# Reading a nanobody interface on ribosomal protein bL21

A glutamate on an exposed strand marks this site on bL21, a large ribosomal subunit protein from Alkalilimnicola ehrlichii. It offers a binder both an acidic side chain and backbone groups for hydrogen bonding.

Target sequence: MYAVIKTGGKQYKVSEGDVLRVEKLAGEAGASVEFDQVLMVGEGDDVKVGAPTVEGGKVTAEVLGQGRARKIEIQKFKRRKQYRRFAGHRQQFTEVKITGISAG

Starting nanobody (VHH) sequence: QVQLVESGGGLVQAGGSLRLSCAASGFTYRHYTRAWYRQAPGKEREWVAAISNGDGYTRYADSVKGRFTISRDNAKNTVYLQMNSLKPEDTAVYYCNVSFTYGGHVRFNYWGQGTQVTVSA

In silico complex, binder last:
Amino acid sequence: MYAVIKTGGKQYKVSEGDVLRVEKLAGEAGASVEFDQVLMVGEGDDVKVGAPTVEGGKVTAEVLGQGRARKIEIQKFKRRKQYRRFAGHRQQFTEVKITGISAG
Amino acid sequence: QVQLVESGGGLVQAGGSLRLSCAASGFTYRHYTRAWYRQAPGKEREWVAAISNGDGYTRYADSVKGRFTISRDNAKNTVYLQMNSLKPEDTAVYYCNVSFTYGGHVRFNYWGQGTQVTVSA
């Protein structure tokens, strides 16, 4: 069984047991999570698509930890000095383990 | 009202074992991840172990992996921490915790009063 959830303005396709990084959520390691927007739930050939969310759809998870993405190197301009600049931006994320999916 | 009550702490020599319990009242554990934390004097509280709802997936901090085991008894609304091969650096107040985040926001966050574990050299 899989689902599509929306959280932090992004969509994720998830299955029970998956570990993934999502946009920052409140909670420390060990916190229980439920997502408020379940857009689709599928099992085998059966698919339930929300309008916009699946009624009775439920996706639960556990917070594994909070983190920031690694810095990335961005090539900026033709000028030699700008060639070596780095983007210092680091997105905050929450790592979660999906613990349950229900179609309702 | 919700209460989480830790028990099983005490004084033990290095290499010894203790089993902590956390019983809940006014609250049903089986729907939520349950966690143990600890706080040594002069240090920040740190996560130790967790057991998920559903399949009972367990996780451990690196400092305790292989020595500590978290378990549950949903019928007794209780979570346990078996602590083996104890070291002086395991000395701390141990807390049980359950919290729930919905739609990205904390809805509740419950803590017990703590139980002292002291490991002598």

Numbering is sequential along each chain and follows no antibody scheme. All structures and binding effects here were model predictions, and experiments might show something different.

The glutamate is target E34. In the starting design, the nanobody's CDR3 paired backbone to backbone with target S32, E34 and A26. CDR1 lay against target G30, S32 and E62, CDR2 reached E62, L64, K97 and T99, and the framework met E28 and A29. Each variant carried one binder mutation and was compared with the parent, the best design up to that point.

## 1. T101→I

In CDR3, T101 hydrogen-bonded to the backbone of target A26 and paired its own backbone with target S32 and E34. Predicted affinity increased with isoleucine, and this variant became the parent. I101 kept the backbone pairing and packed against target A26, G27 and V33, although binder V106 lost contact with A26. This largely nonpolar patch probably rewarded a hydrocarbon side chain more than a hydroxyl.

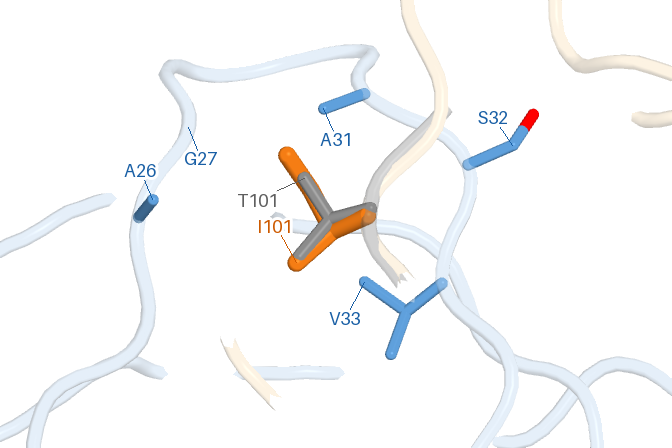
T101→I beside target A26, G27 and V33, with the old side chain gray, the new one orange and target residues blue. Here and below, any dashes link polar atoms that lie close in one sampled model; a bond that most other predictions lack is treated as absent in the text.

## 2. G103→H

G103, also in CDR3, made a backbone hydrogen bond with target E34. The histidine variant ranked lower. H103 lost that bond while touching and hydrogen-bonding to target D36. Binder Y102 also gained a bond to D36, and I101 reached target A31. The added contacts apparently could not make up for disturbing the backbone.

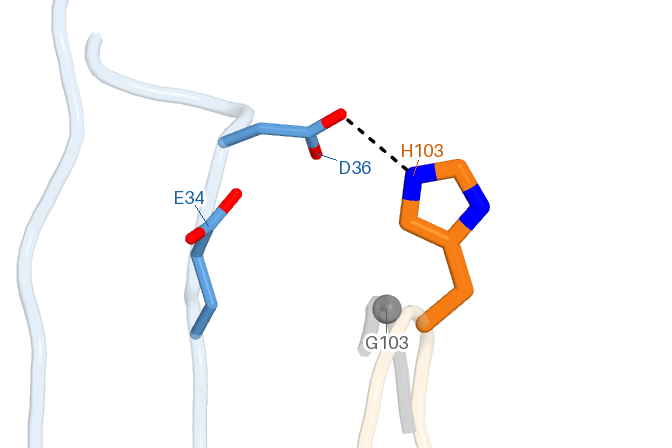
G103→H with target E34 and D36.

## 3. S99→R

The backbone of CDR3 residue S99 paired with target S32. Arginine here was computed to be strongly unfavorable. The complex could not be modelled reliably, leaving no new contacts to interpret. One possibility is that a long, charged side chain did not fit so close to the paired strands.

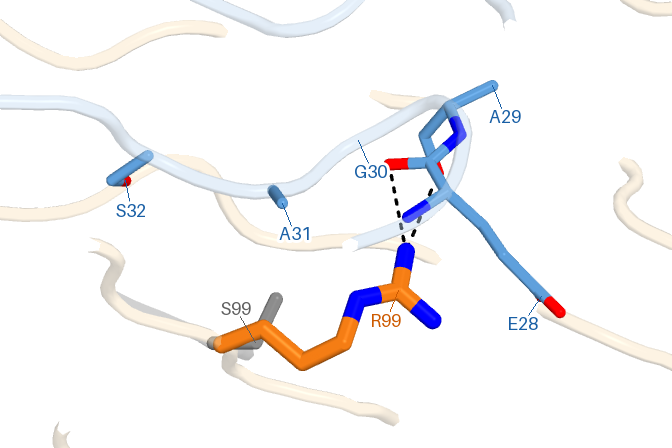
S99→R near target residues E28 through S32.

## 4. I101→A

The parent's I101 rested on target A26, G27 and V33. Trimming it to alanine sharply decreased predicted affinity. Backbone pairing with target S32 and E34 survived, but the side-chain packing vanished, as did the bond from binder G104 to target A26. A methyl group was probably too small to cover the patch.

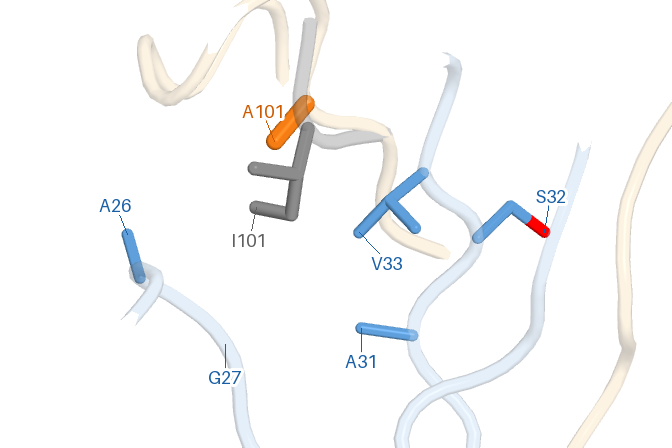
I101→A with target A26, G27, A31, S32 and V33.

## 5. F100→Y

The ring of F100 in CDR3 lay over target S32 and E34. With tyrosine, the design ranked about level with the parent, which was retained. Y100 preserved the packing and added a hydrogen bond to E34. A bond to a solvated carboxylate often just replaces bonds to water, which may explain the lack of gain.

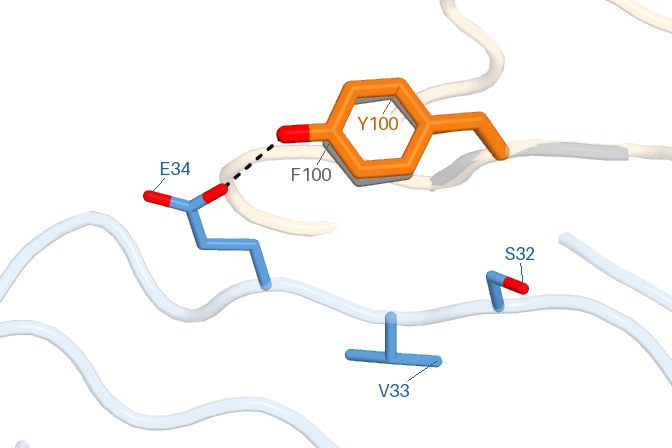
F100→Y beside target S32, V33 and E34.

## 6. G103→S

Serine gave a small side chain to the CDR3 glycine whose backbone bonded to target E34. The mutation was computed to be unfavorable. S103 kept that bond and added one to target D36, but binder G104 lost its bond to target A26. Since even serine carried a cost, the loop may have depended on a backbone shape that glycine adopts most easily.

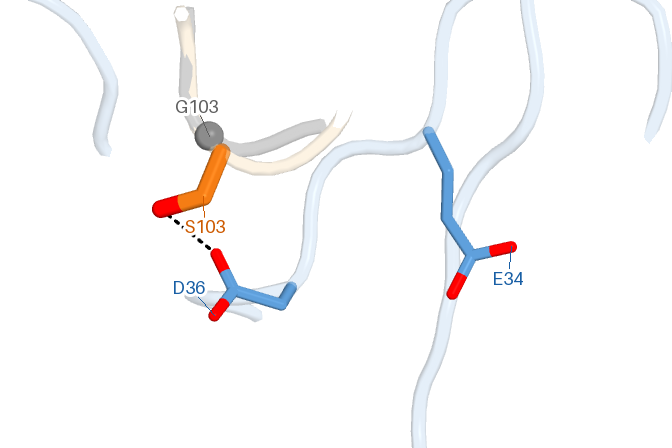
G103→S with target E34 and D36.

## 7. A35→M

Binder A35, in CDR1, only grazed target G30. Predicted affinity decreased on lengthening it to methionine. M35 settled against G30 and binder T33 gained a hydrogen bond to target E62, but framework W47 came away from target A29. The extra bulk may have nudged the framework off that target loop.

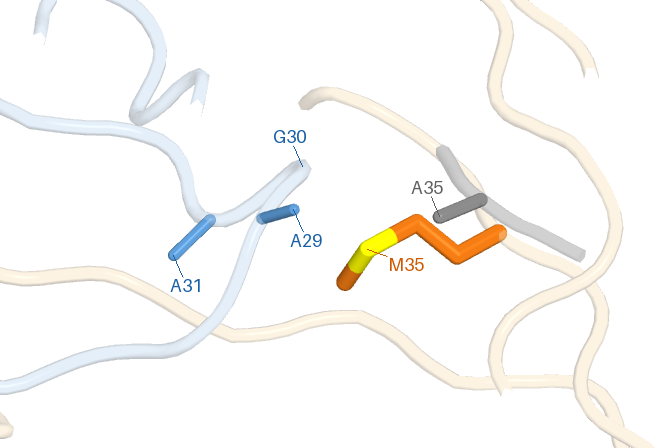
A35→M facing target A29, G30 and A31.

## 8. G104→L

G104 in CDR3 shared a backbone hydrogen bond with target A26. The leucine variant ranked higher and became the parent, now carrying I101 and L104. The bond was lost, and L104 only brushed target T7, G8, K24, L25 and A26. Loose nonpolar coverage or a less flexible loop might have helped, but these contacts do not clearly explain the gain.

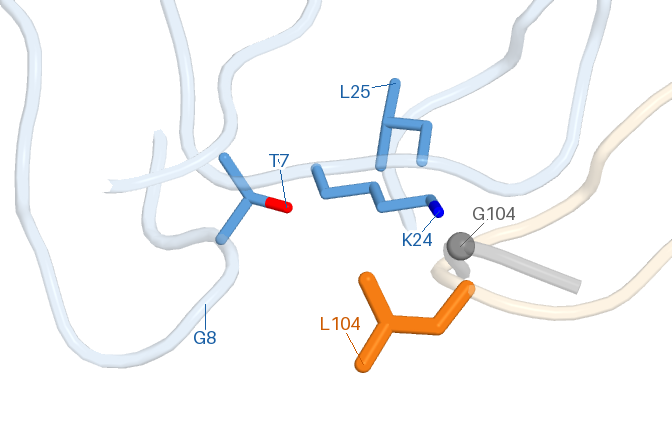
G104→L near target T7, G8, K24 and L25.

## 9. Y102→R

Y102 of CDR3 spanned the acidic target residues E34 and D36. Replacing it with arginine decreased predicted affinity. R102 packed on E34 and formed a salt bridge with it, but no longer touched D36. Tyrosine's broad coverage seemed to be worth more than an exposed charge pair.

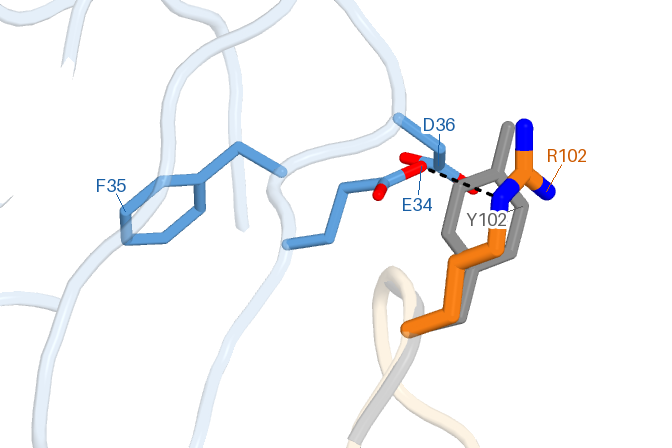
Y102→R with target E34, F35 and D36.

## 10. I101→L

In the current parent, the side chain of I101 contacted target G27 and V33. Exchanging it for leucine left predicted affinity essentially unchanged, so isoleucine stayed. L101 held those contacts and the backbone pairing, and also reached target L25 and A26. Taken with threonine and alanine, this suggested that nonpolar bulk mattered more than the position of the branch.

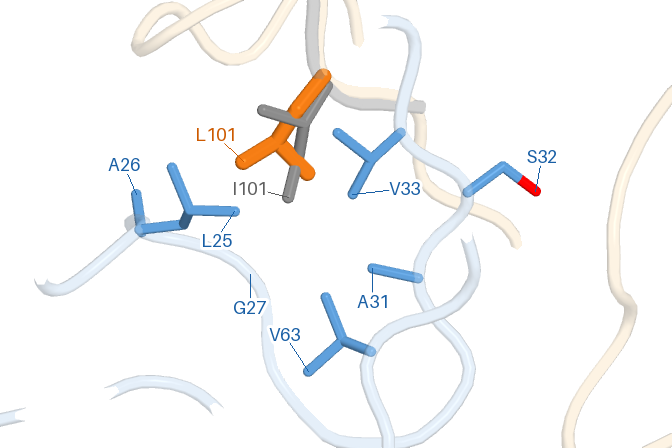
I101→L among target L25, A26, G27, V33 and V63.

## 11. S52→Y

In CDR2, S52 hydrogen-bonded to target E62. The tyrosine variant ranked far lower. Y52 lost the bond and leaned on target T99 instead. Tyrosine also has a hydroxyl, but its ring probably carried that group too far out to serve the same carboxylate.

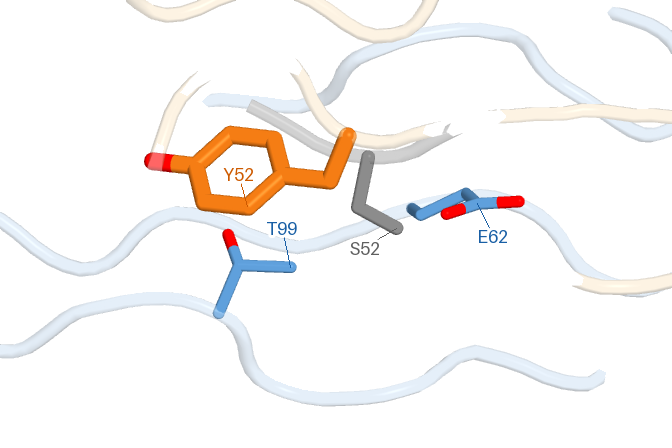
S52→Y with target E62 and T99.

## 12. G103→R

This mutation put a positive charge on the CDR3 glycine that paired with target E34. Predicted affinity decreased steeply. R103 packed against target D36 and formed a salt bridge with it, but the backbone bond to E34 disappeared. Binder N53, I101 and Y102 gained contacts with target T99, A31 and D36, respectively. As with histidine and serine, reaching D36 apparently did not repay the loss of glycine.

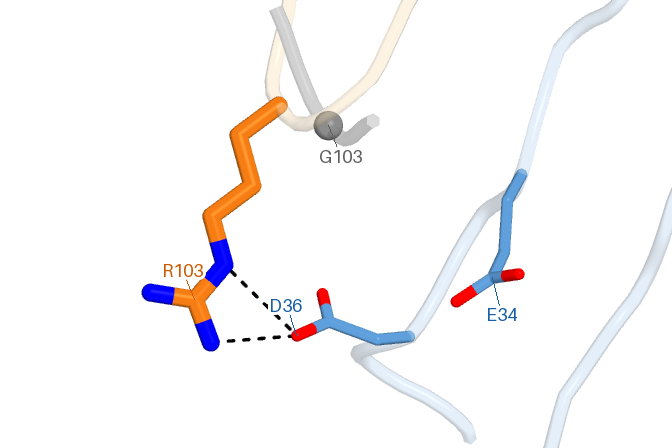
G103→R beside target E34 and D36.

## 13. Y57→Q

The CDR2 residue Y57 lay against target K97. Glutamine was computed to be roughly neutral, and the parent was kept. Q57 traded the packing for a hydrogen bond to K97. Lysine has a hydrocarbon stem and a charged tip, and engaging either may have served about equally well.

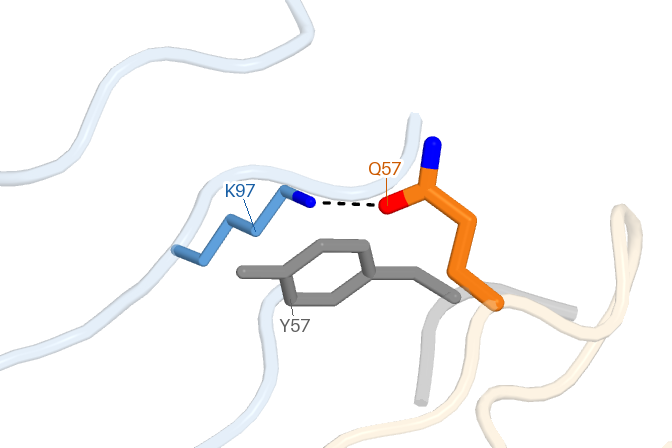
Y57→Q next to target K97.

## 14. Y102→H

Histidine placed a smaller ring where CDR3's Y102 covered target E34 and D36. This variant ranked lower than the parent. H102 touched and hydrogen-bonded to E34 but, like arginine, gave up D36. Both results pointed to the likely value of a ring broad enough to span the two acids.

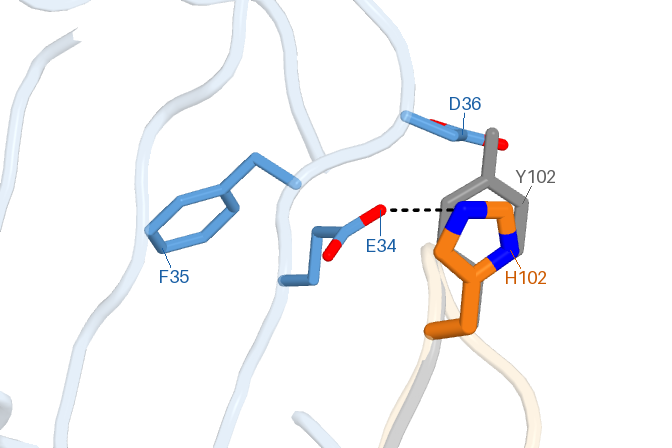
Y102→H with target E34, F35 and D36.

## 15. G103→T

Threonine introduced a beta-branched side chain at G103, a backbone partner of target E34. The change was computed to be highly unfavorable, and no trustworthy binding arrangement emerged. Branching next to the backbone restricts its angles, so the result was consistent with a loop that needed glycine's freedom.

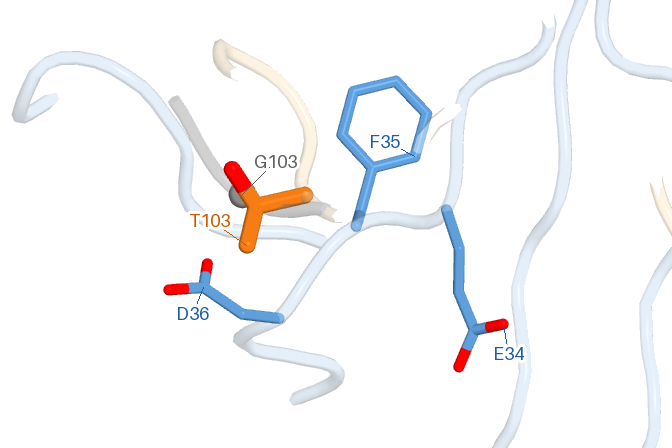
G103→T laid onto the parent's pose, near target E34, F35 and D36.

## 16. R59→I

In this parent, R59 of CDR2 formed a salt bridge with target E62, hydrogen-bonded to the backbone of target L64 and packed against that leucine. With isoleucine, the design ranked much lower. I59 retained only the packing, while framework Y37 gained contact with target E28. The loss of arginine's polar head was the likely cause, since a hydrocarbon can replace neither polar interaction.

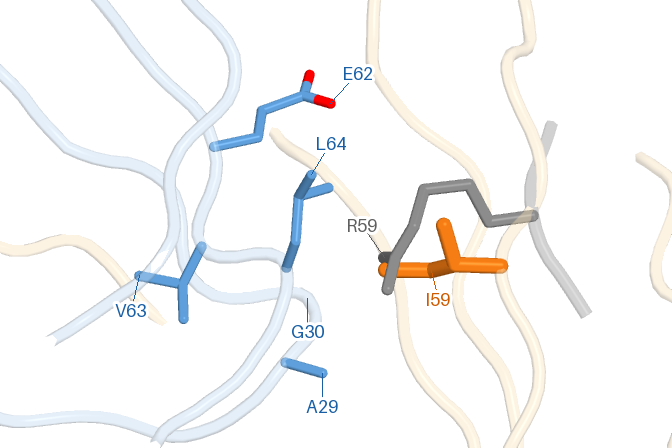
R59→I with target E62, V63 and L64.

## 17. S99→D

Aspartate added a negative charge at CDR3's S99, whose backbone bonded to target S32. A large decrease in predicted affinity followed, and the modelled complex was too uncertain to read. Repulsion from target E28 was conceivable, but arginine had also fared badly. A poor fit for larger, charged side chains would account for both results.

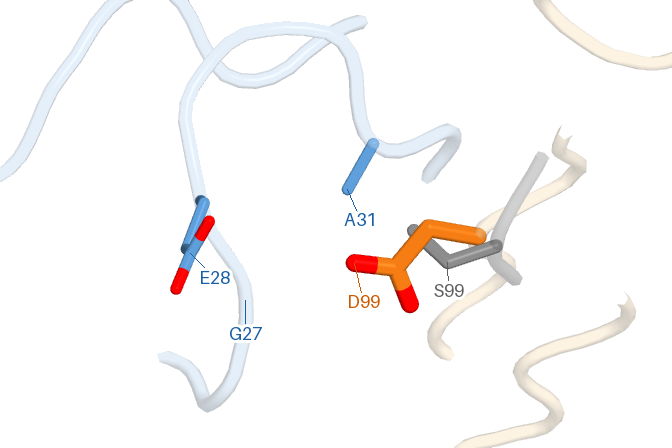
S99→D near target G27, E28 and A31.

## 18. T33→S

T33 in CDR1 packed against target G30 and E62 and made a backbone hydrogen bond to target S32. Serine was computed to be favorable, and the mutation was carried forward. S33 kept the S32 bond and the E62 contact but left G30, while binder N53 regained a hydrogen bond to target T99. Removing a methyl group may have let the neighboring CDR2 settle better, though the contacts did not establish this.

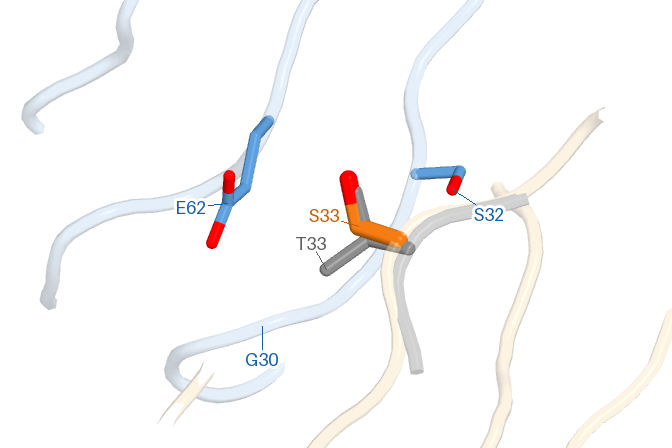
T33→S with target G30, S32 and E62.

## The resulting design

The best design combined T101→I, G104→L and T33→S. It ranked far higher than the starting nanobody, and its interface was predicted with confidence.

Final sequence: QVQLVESGGGLVQAGGSLRLSCAASGFTYRHYSRAWYRQAPGKEREWVAAISNGDGYTRYADSVKGRFTISRDNAKNTVYLQMNSLKPEDTAVYYCNVSFIYGLHVRFNYWGQGTQVTVSA

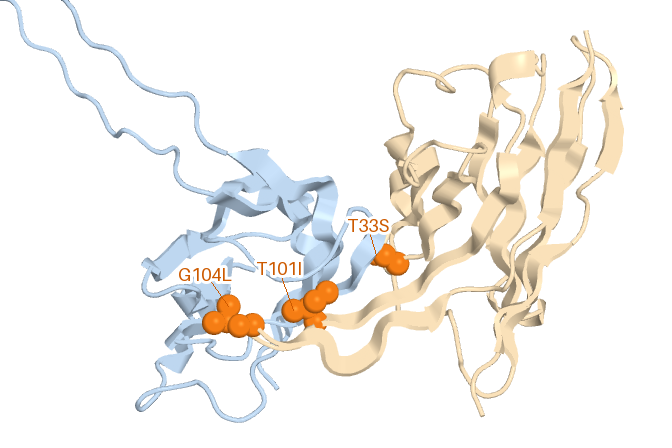
The whole final complex, with the target pale blue, the binder pale orange and side chains that differ from the start as orange spheres.

## What the target wants from a binder

The predictions favored a CDR3 that paired its backbone with target S32 and E34 through binder positions 99, 101 and 103. Position 101 needed a bulky aliphatic side chain, isoleucine or leucine, for the patch around target A26, G27 and V33. Position 102 did best with tyrosine across target E34 and D36, and position 100 accepted phenylalanine or tyrosine. Leucine was preferred over glycine at 104, for uncertain reasons.

Around target E62, the predictions favored serine at binder positions 33 and 52, and arginine at 59, which also held target L64. Binder position 57 could meet target K97 with either tyrosine or glutamine.

The changes to avoid, by the same predictions, were replacing binder G103, putting a charge at 99, trimming 101 to alanine, adding bulk at 35 or 52, and removing the polar head of R59. New hydrogen bonds or salt bridges from CDR3 side chains to target E34 and D36 never raised predicted affinity. Preserving the loop's backbone fit and covering the nonpolar patch appeared to matter more.